The starting design is a 69-residue minibinder against a hemerythrin domain-containing protein from Streptantibioticus silvisoli. Every structure and binding effect described here is computed, not measured.

Target: MREADLLVRLTGEHRRTEALFDLMADFPPGDPRRRDLLDDILLVLARHAEAEEGFLYPAVRAYLDDGDRLADAKLAEHAVLKRRLADLAVRTDGDQAFDDLTGQLRTFLAAHTADEENELFPRLAAACPPDRLDEIGRKARAADADADADRDLD

Starting binder: MSVMTRKEFSQLAFKISEKEAEKAVKELEELIEELKKLYKENPDQRKRVKAQIDRARLLKWLIKEIAKQ

Predicted structure:
């Protein structure tokens, strides 16, 4: 019944991030809702990056002939991404530098995710046995549940 | 209510040595525990306090990840 659950989830997170950027653009500079939306984007990207690093990229290494090269390239992009997230996490909304860095993050992310969706995901789906890809998806969901429980405020 | 996250978080997220990163992570862990108490004690403020917890967790994660580089 479930089709490549991990890849569907990751693609959905790419779309959600773009929707949050679009919504953020609807508010004027300095509006506190812009900051709230950016924080949402950064949190989605942090969880997203961990899922890719913990589950997607190891599968890429295991099942694609050039998997180590591809995974290494994506991890290097994640290192750049994390520094961009940190730069934005510490800035005050409402100046041109904030807007410039936000736009640079969005442009960087769009290229990163387009390559994943157009090349990496289809290649992995073709090379990884369906049962194995389903298992990886279940493990990624279990890791999310553990992270959600750790962040639950009981 | 504690609002340590604004400028202090900005300074803590600055790229620093491994020893400074360990100190910043410990301070963020302590802040997160304090914020959890405020979350439980202030039902009328839960959305706002949760946002501060989430931001502190994000900064903690970023400091750790960048320190690995």
């Amino acid at each position: 019944m479930r089709e490549a659950d991990l890849l569907v989830r990751l693609t959905g997170e790419h779309r959600r991030t773009e929707a949050l950027f679009d919504l953020m653009a609807d508010f004027p500079p300095g509006d506190p809702r812009r900051r709230d939306l950016l924080d949402d984007i950064l949190l989605v990207l942090a969880r997203h990056a961990e899922a890719e690093e913990g589950f997607l990229y190891p599968a890429v290494r295991a099942y694609l002939d050039d998997g180590d090269r591809l995974a290494d390239a994506k991890l290097a992009e994640h290192a750049v991404l994390k520094r961009r997230l940190a730069d934005l996490a510490v800035r005050t909304d409402g100046d041109q530098a904030f807007d410039d860095l936000t736009g640079q993050l969005r442009t960087f992310l769009a290229a990163h995710t387009a390559d994943e969706e157009n090349e990496l995901f289809p290649r992995l789906a073709a090379a990884c046995p369906p049962d194995r890809l389903d298992e990886i998806g279940r493990k990624a969901r279990a890791a999310d549940a553990d992270a959600d429980a750790d962040r639950d405020l009981d | 209510m504690s609002v340590m996250t604004r400028k202090e978080f900005s300074q803590l997220a600055f790229k620093i040595s491994e020893k400074e990163a360990e100190k910043a992570v410990k301070e963020l862990e302590e802040l997160i525990e304090e914020l959890k108490k405020l979350y439980k004690e202030n039902p009328d403020q839960r959305k706002r306090v949760k946002a501060q917890i989430d931001r502190a967790r994000l900064l903690k994660w970023l400091i750790k990840e960048i320190a690995k580089q």

The binder's third helix forms most of the interface. Its L58, W61 and L62 rest on the target's helices around L42, A46 and K82, while E65 pairs with target K82. Binder K36 and Y39, from the second helix, join K50 and I53 around the target's L153. The first helix reaches target V90 through S10.

## Variant 1: S10I/R55Q

Q: Binder S10 touches target V90 and hydrogen-bonds to its backbone, while binder R55 lies near the target's similarly charged R35. Would S10I/R55Q disrupt binding?

A: Yes, predicted binding is severely disrupted. No reliable bound arrangement emerges, so neither mutation can be blamed individually.

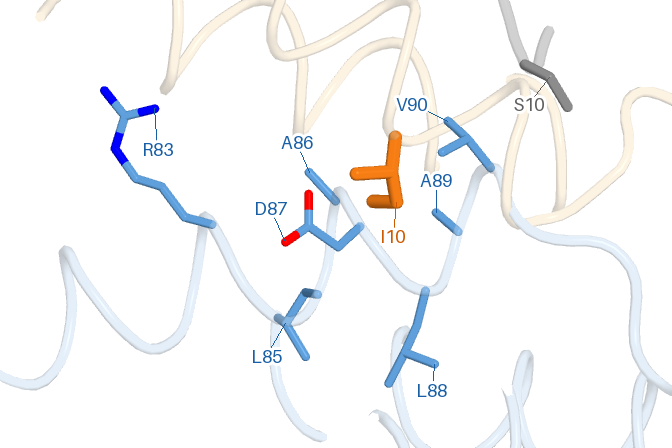
S10I is shown near target A86, A89 and V90, with the old side chain gray, the new one orange and target residues blue. Each close-up shows one of several predicted models, with close polar atoms joined by dashes; the discussion ignores those that don't recur across predictions.

## Variant 2: F14Y/R55Q

Q: Binder F14, in the first helix, has no lasting target contact, and R55 sits near target R35. Does F14Y/R55Q make a stronger partner than the starting design?

A: No, a far weaker one is predicted, with no dependable placement. Removing a possible charge repulsion does not appear sufficient here.

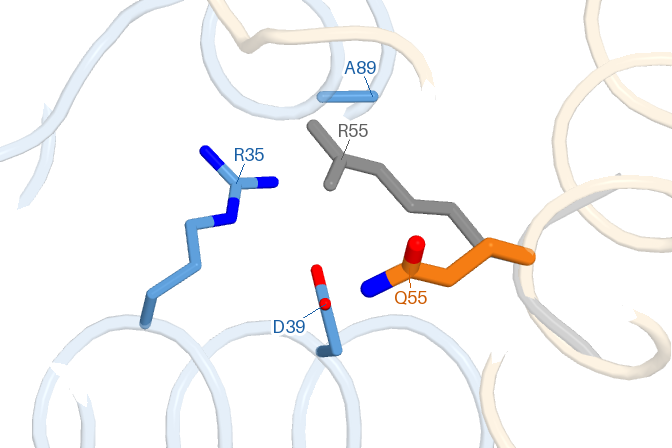
R55Q is shown with target R35, D39 and A89.

## Variant 3: T5N/R55Q

Q: Binder T5 lies in a loop without steady target contact. Gain, loss or no change from T5N/R55Q, which also removes the charge beside target R35?

A: A large predicted loss, again with uncertain docking. R55Q is common to the variants so far and may suit this background poorly, but it is never tested alone.

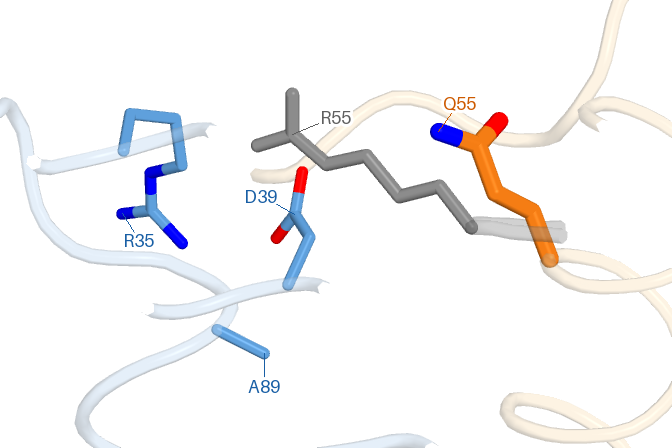
R55Q appears beside target R35, D39 and A89.

## Variant 4: S10I/F14Y

Q: Binder S10 hydrogen-bonds to target V90, while F14 holds no steady contact. Should S10I/F14Y bind worse than the starting design?

A: Yes, it is expected to bind far worse. Isoleucine cannot make serine's side-chain hydrogen bond, but without a trustworthy complex the cause stays open.

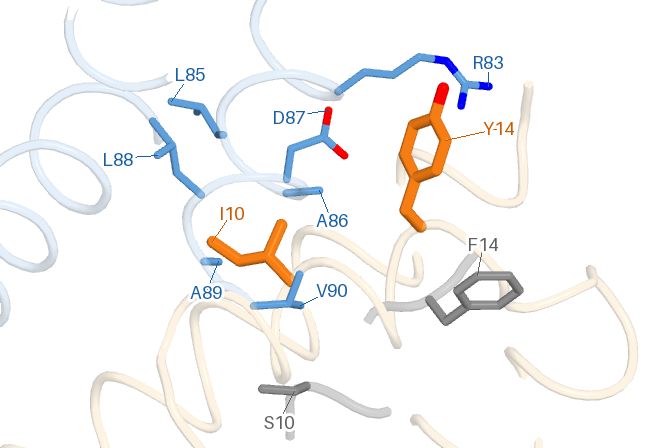
S10I is shown against the target stretch from R83 to V90.

## Variant 5: F9Y/D54Y

Q: Binder F9 grazes target V90, and D54, in the third helix, rests against target L43. Does F9Y/D54Y strengthen, weaken or preserve binding?

A: It weakens binding greatly, by this estimate, and leaves the placement unresolved. Tyrosine may be too bulky for position 54, though both mutations are suspects.

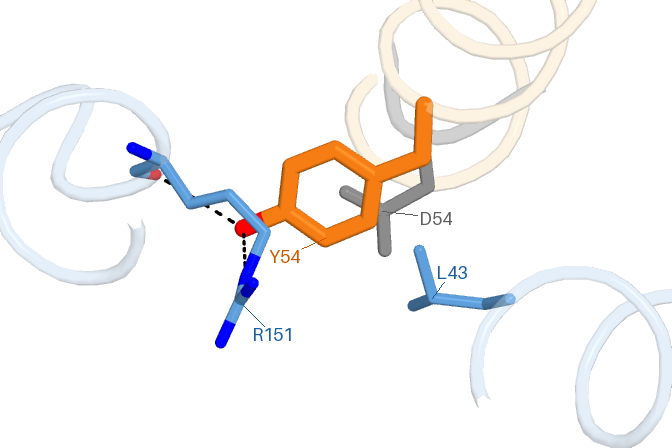
D54Y is shown with target L43 and R151.

## Variant 6: F9Y/K40S

Q: Binder F9 only brushes target V90, and K40, in the second helix, has no stable contact. Would F9Y/K40S disrupt binding?

A: No, predicted binding looks undisturbed. Y9 still brushes target V90, and S40 stays uninvolved. Since F9Y is tolerated here, D54Y is the likelier cause of the previous loss. The starting design remains the best so far.

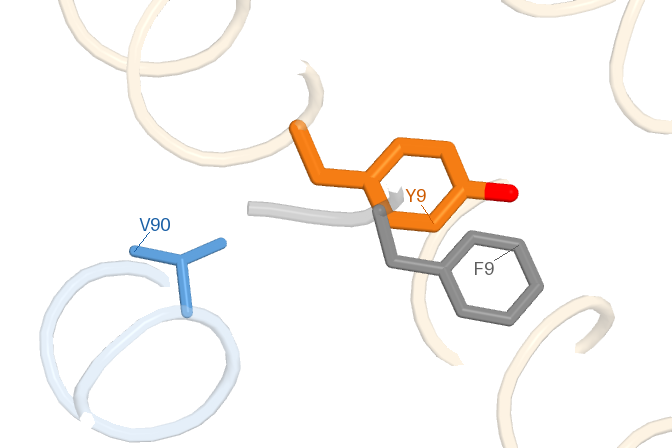
F9Y is shown next to target V90.

## Variant 7: S10I/E20P

Q: Binder S10 bonds to the backbone of target V90, while E20 sits in a loop with no regular target contact. Does S10I/E20P give the target a stronger partner?

A: Yes, a far stronger one in the prediction, and both mutations are carried forward. I10 lightly touches target V90, R91 and T92, while P20 makes no steady contact. Binder R55 now leans on target D39, and binder L59 on target V90. Proline restricts the backbone and may help position the first helix. S10I fares badly with other partners, which points toward E20P or the combination, but neither is isolated.

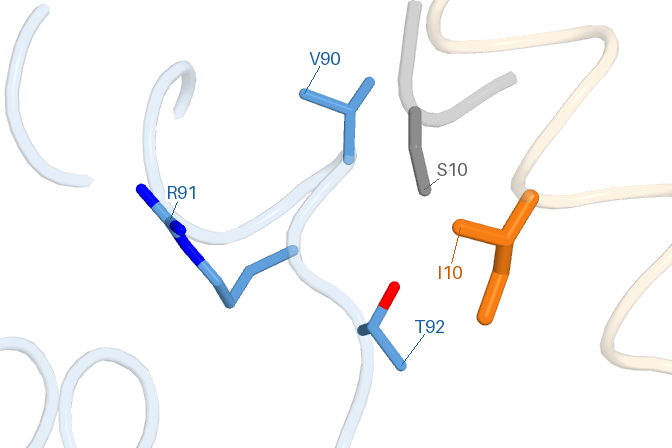
S10I is shown with target V90, R91 and T92.

## Variant 8: K50L/L58M

Q: In the best design so far, binder K50 lies against target L153, and L58 against target L42 and L43. Gain, loss or no change from K50L/L58M?

A: A large computed loss. L50 keeps only a faint touch on target L153. M58 extends its reach to target A46, and binder I10 settles against target T92, yet the added contacts do not compensate. Leucine may be too short at position 50, or flexible methionine may fit less snugly at 58.

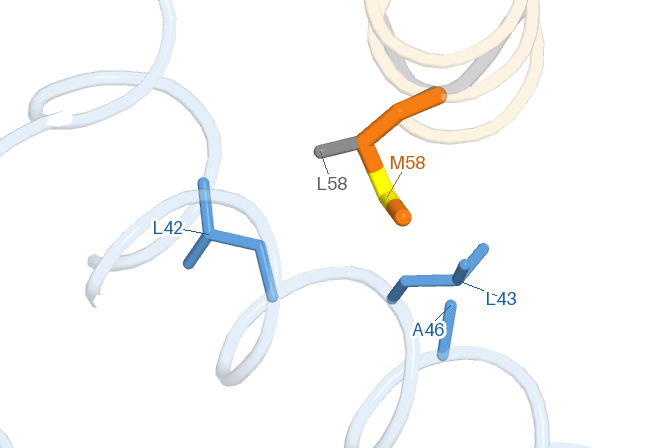
L58M is shown among target L42, L43 and A46.

## Variant 9: S17D/E65M

Q: Binder S17, in the first helix, skims target V90. Binder E65 forms a salt bridge with target K82, although it lies near the target's negative E53. Should S17D/E65M bind worse than the best design so far?

A: Yes, far worse by prediction, with no convincing docking. Methionine cannot keep the salt bridge, and aspartate brings charge near a nonpolar valine. Either could be costly.

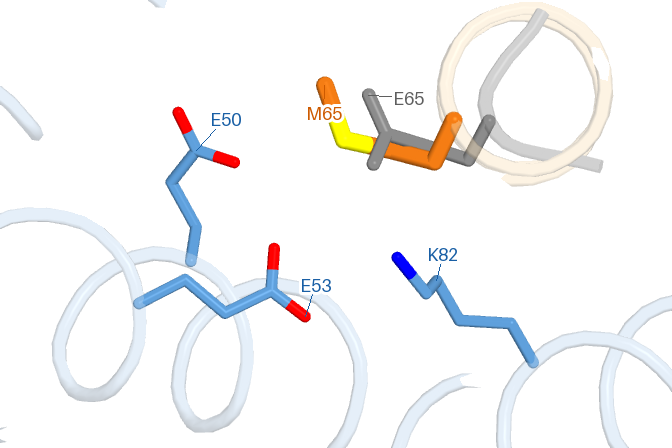
E65M is shown with target E50, E53 and K82.

## Variant 10: I10E/R57K

Q: Binder I10 brushes target V90, R91 and T92. Binder R57 lies along target R151 and hydrogen-bonds to its backbone, despite their like charges. Does I10E/R57K strengthen, weaken or preserve binding?

A: It weakens binding, by this estimate. E10 hydrogen-bonds to target T92, and binder R6 to the backbone of target P32. However, K57 touches target R151 without the hydrogen bond, and binder D54 leaves target L43. The new polar contacts may not repay the loss of arginine's bond and isoleucine's nonpolar surface.

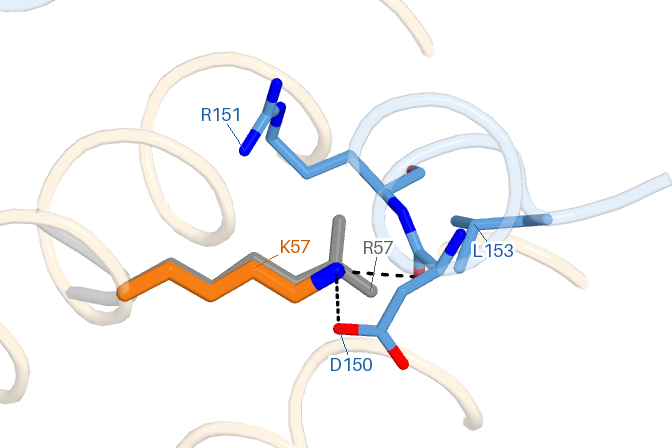
R57K is shown with target D150, R151 and L153.

## Variant 11: R55E/I66Q

Q: Binder R55, still near target R35, forms a salt bridge with target D39 and bonds to the backbone of target A89. Binder I66 rests on target K82 and R83. Would R55E/I66Q disrupt binding?

A: Yes, modelled binding is badly disrupted and the binder's position is uncertain. Glutamate might complement target R35, but it would repel target D39. Glutamine at 66 also offers less nonpolar surface to the target's lysine and arginine stems. The two effects cannot be separated.

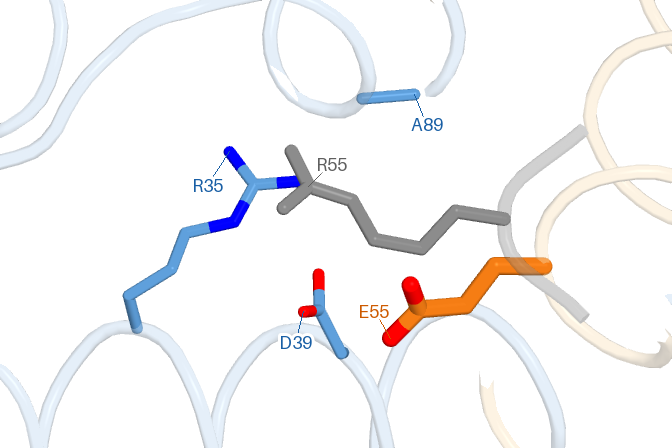
R55E is shown with target R35, D39 and A89.

## Variant 12: F14G/K50R

Q: Binder F14 now lies against target V90, and K50 against target L153. Does F14G/K50R make a stronger partner than the best design so far?

A: No, a roughly equivalent one is predicted, and it is not kept. G14 hardly reaches target V90, suggesting that the ring is dispensable. R50 maintains contact with target L153, plausibly because arginine shares lysine's long stem.

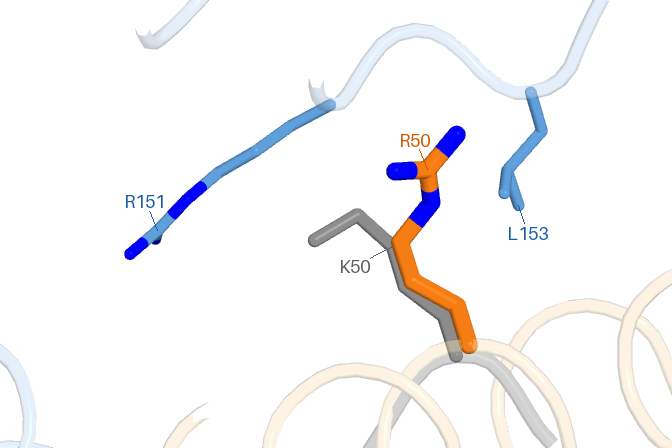
K50R is shown beside target R151 and L153.

## Variant 13: I10D/Q69R

Q: Binder I10 grazes target V90, R91 and T92. The binder's terminal Q69 hydrogen-bonds to target R83 and the backbone of target A79. Gain, loss or no change from I10D/Q69R?

A: A large predicted loss. Neither new residue holds a steady target contact. Aspartate may be too short and polar to replace isoleucine, and arginine could be repelled by target K82 and R83.

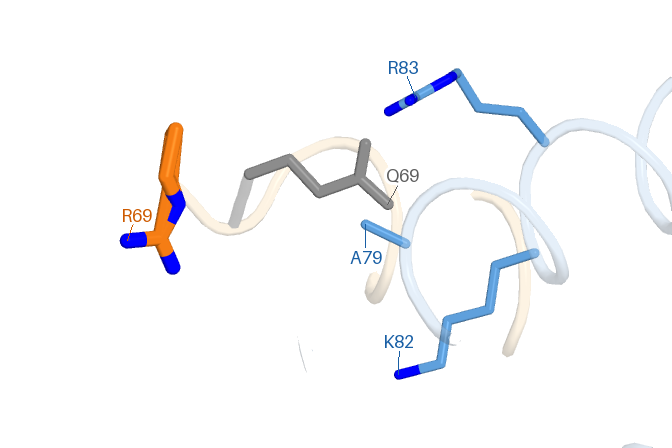
Q69R is shown with target A79, K82 and R83.

## Variant 14: A13L/R55Q

Q: Binder A13, in the first helix, just reaches target V90. Binder R55 pairs with target D39 and bonds to target A89, close to target R35. Should A13L/R55Q bind worse than the best design so far?

A: No, it is expected to bind better, and both mutations are carried forward. L13 lightly touches target A89 and V90, while binder I10 now sits firmly against target V90, R91 and T92. Q55 gives up the salt bridge and the A89 bond, but hydrogen-bonds to target D39 without a positive charge near target R35. Given the earlier losses with R55Q, any benefit probably depends on L13 or the S10I/E20P background.

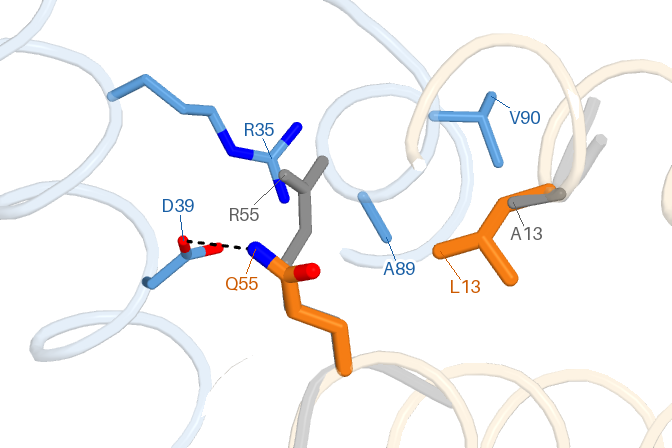
A13L and R55Q are shown with target R35, D39, A89 and V90.

## Variant 15: R57V/W61K

Q: Binder R57 bonds to the backbone of target R151. Binder W61 covers target A46, E50 and K82 and hydrogen-bonds to that glutamate. Does R57V/W61K strengthen, weaken or preserve binding?

A: It weakens binding, according to the computation. V57 has no steady contact, and K61 forms a salt bridge with target E50 but loses target A46 and K82. Binder L58 gains contact with target L43, and binder E65 is no longer close to target E53. These gains probably cannot replace the broad ring and the backbone bond together.

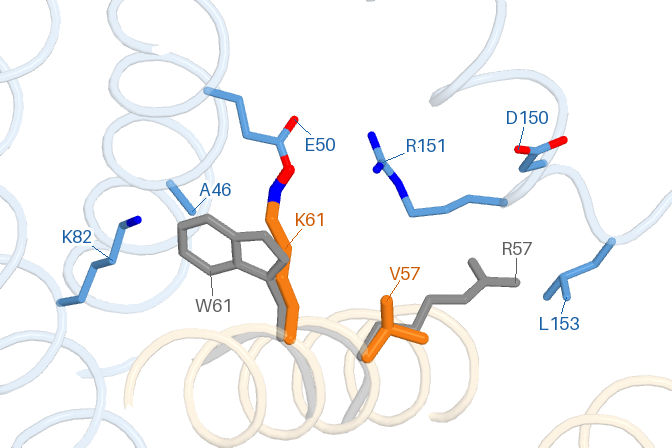
R57V and W61K are shown with target A46, E50, K82 and R151.

## Variant 16: F14Y/Q69Y

Q: Binder F14 rests on target V90, and Q69 hydrogen-bonds to target A79 and R83. Would F14Y/Q69Y disrupt binding?

A: No, predicted binding is about the same, and the variant is not kept. Y14 retains target V90, while Y69 lies against target A79 without either hydrogen bond. Those bonds seem replaceable, perhaps by the ring's packing.

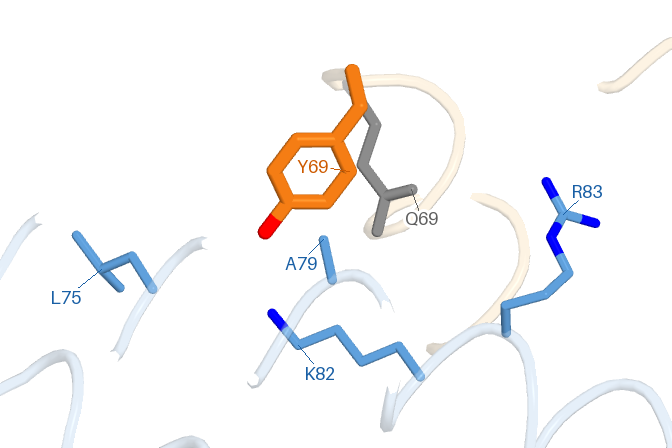
Q69Y is shown with target L75, A79, K82 and R83.

## The final design and what the target favors

The best design overall is variant 14, carrying S10I/A13L/E20P/R55Q. It has a confidently modelled interface and is predicted to bind far better than the start.

Final binder: MSVMTRKEFIQLLFKISEKPAEKAVKELEELIEELKKLYKENPDQRKRVKAQIDQARLLKWLIKEIAKQ

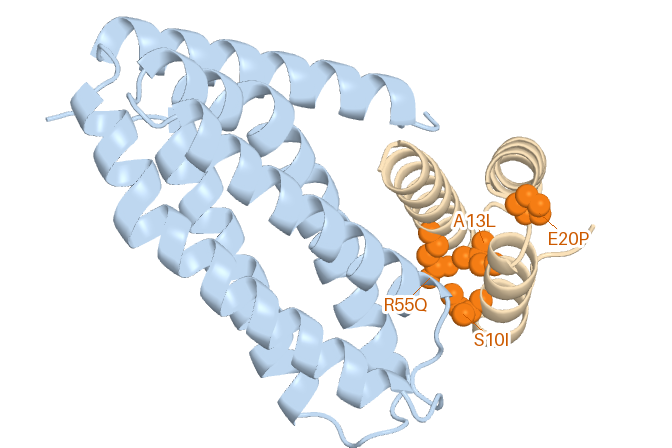
The final complex shows the target in pale blue and the binder in pale orange, with side chains that differ from the start as orange spheres.

The predictions favor a third helix with nonpolar L58, L59, L62 and I66 spread across target L42, V90 and the K82 to A86 stretch. They favor keeping binder W61 over target A46 and E50, R57 at the backbone of target R151, and E65 opposite target K82. Binder position 50 accepts lysine or arginine against target L153.

Near the target's A89 to T92, the favored combination is nonpolar I10 and L13, supported by loop residue P20, with neutral Q55 facing target D39. These choices depend on context, and all are tested in pairs. Binder positions 9, 14 and 40 look tolerant, and 69 accepts glutamine or tyrosine.

The predictions argue against acidic residues at binder positions 10, 17 and 55, tyrosine at 54, arginine at 69, and the K50L/L58M pair. They also discourage trading established packing for a new hydrogen bond or salt bridge.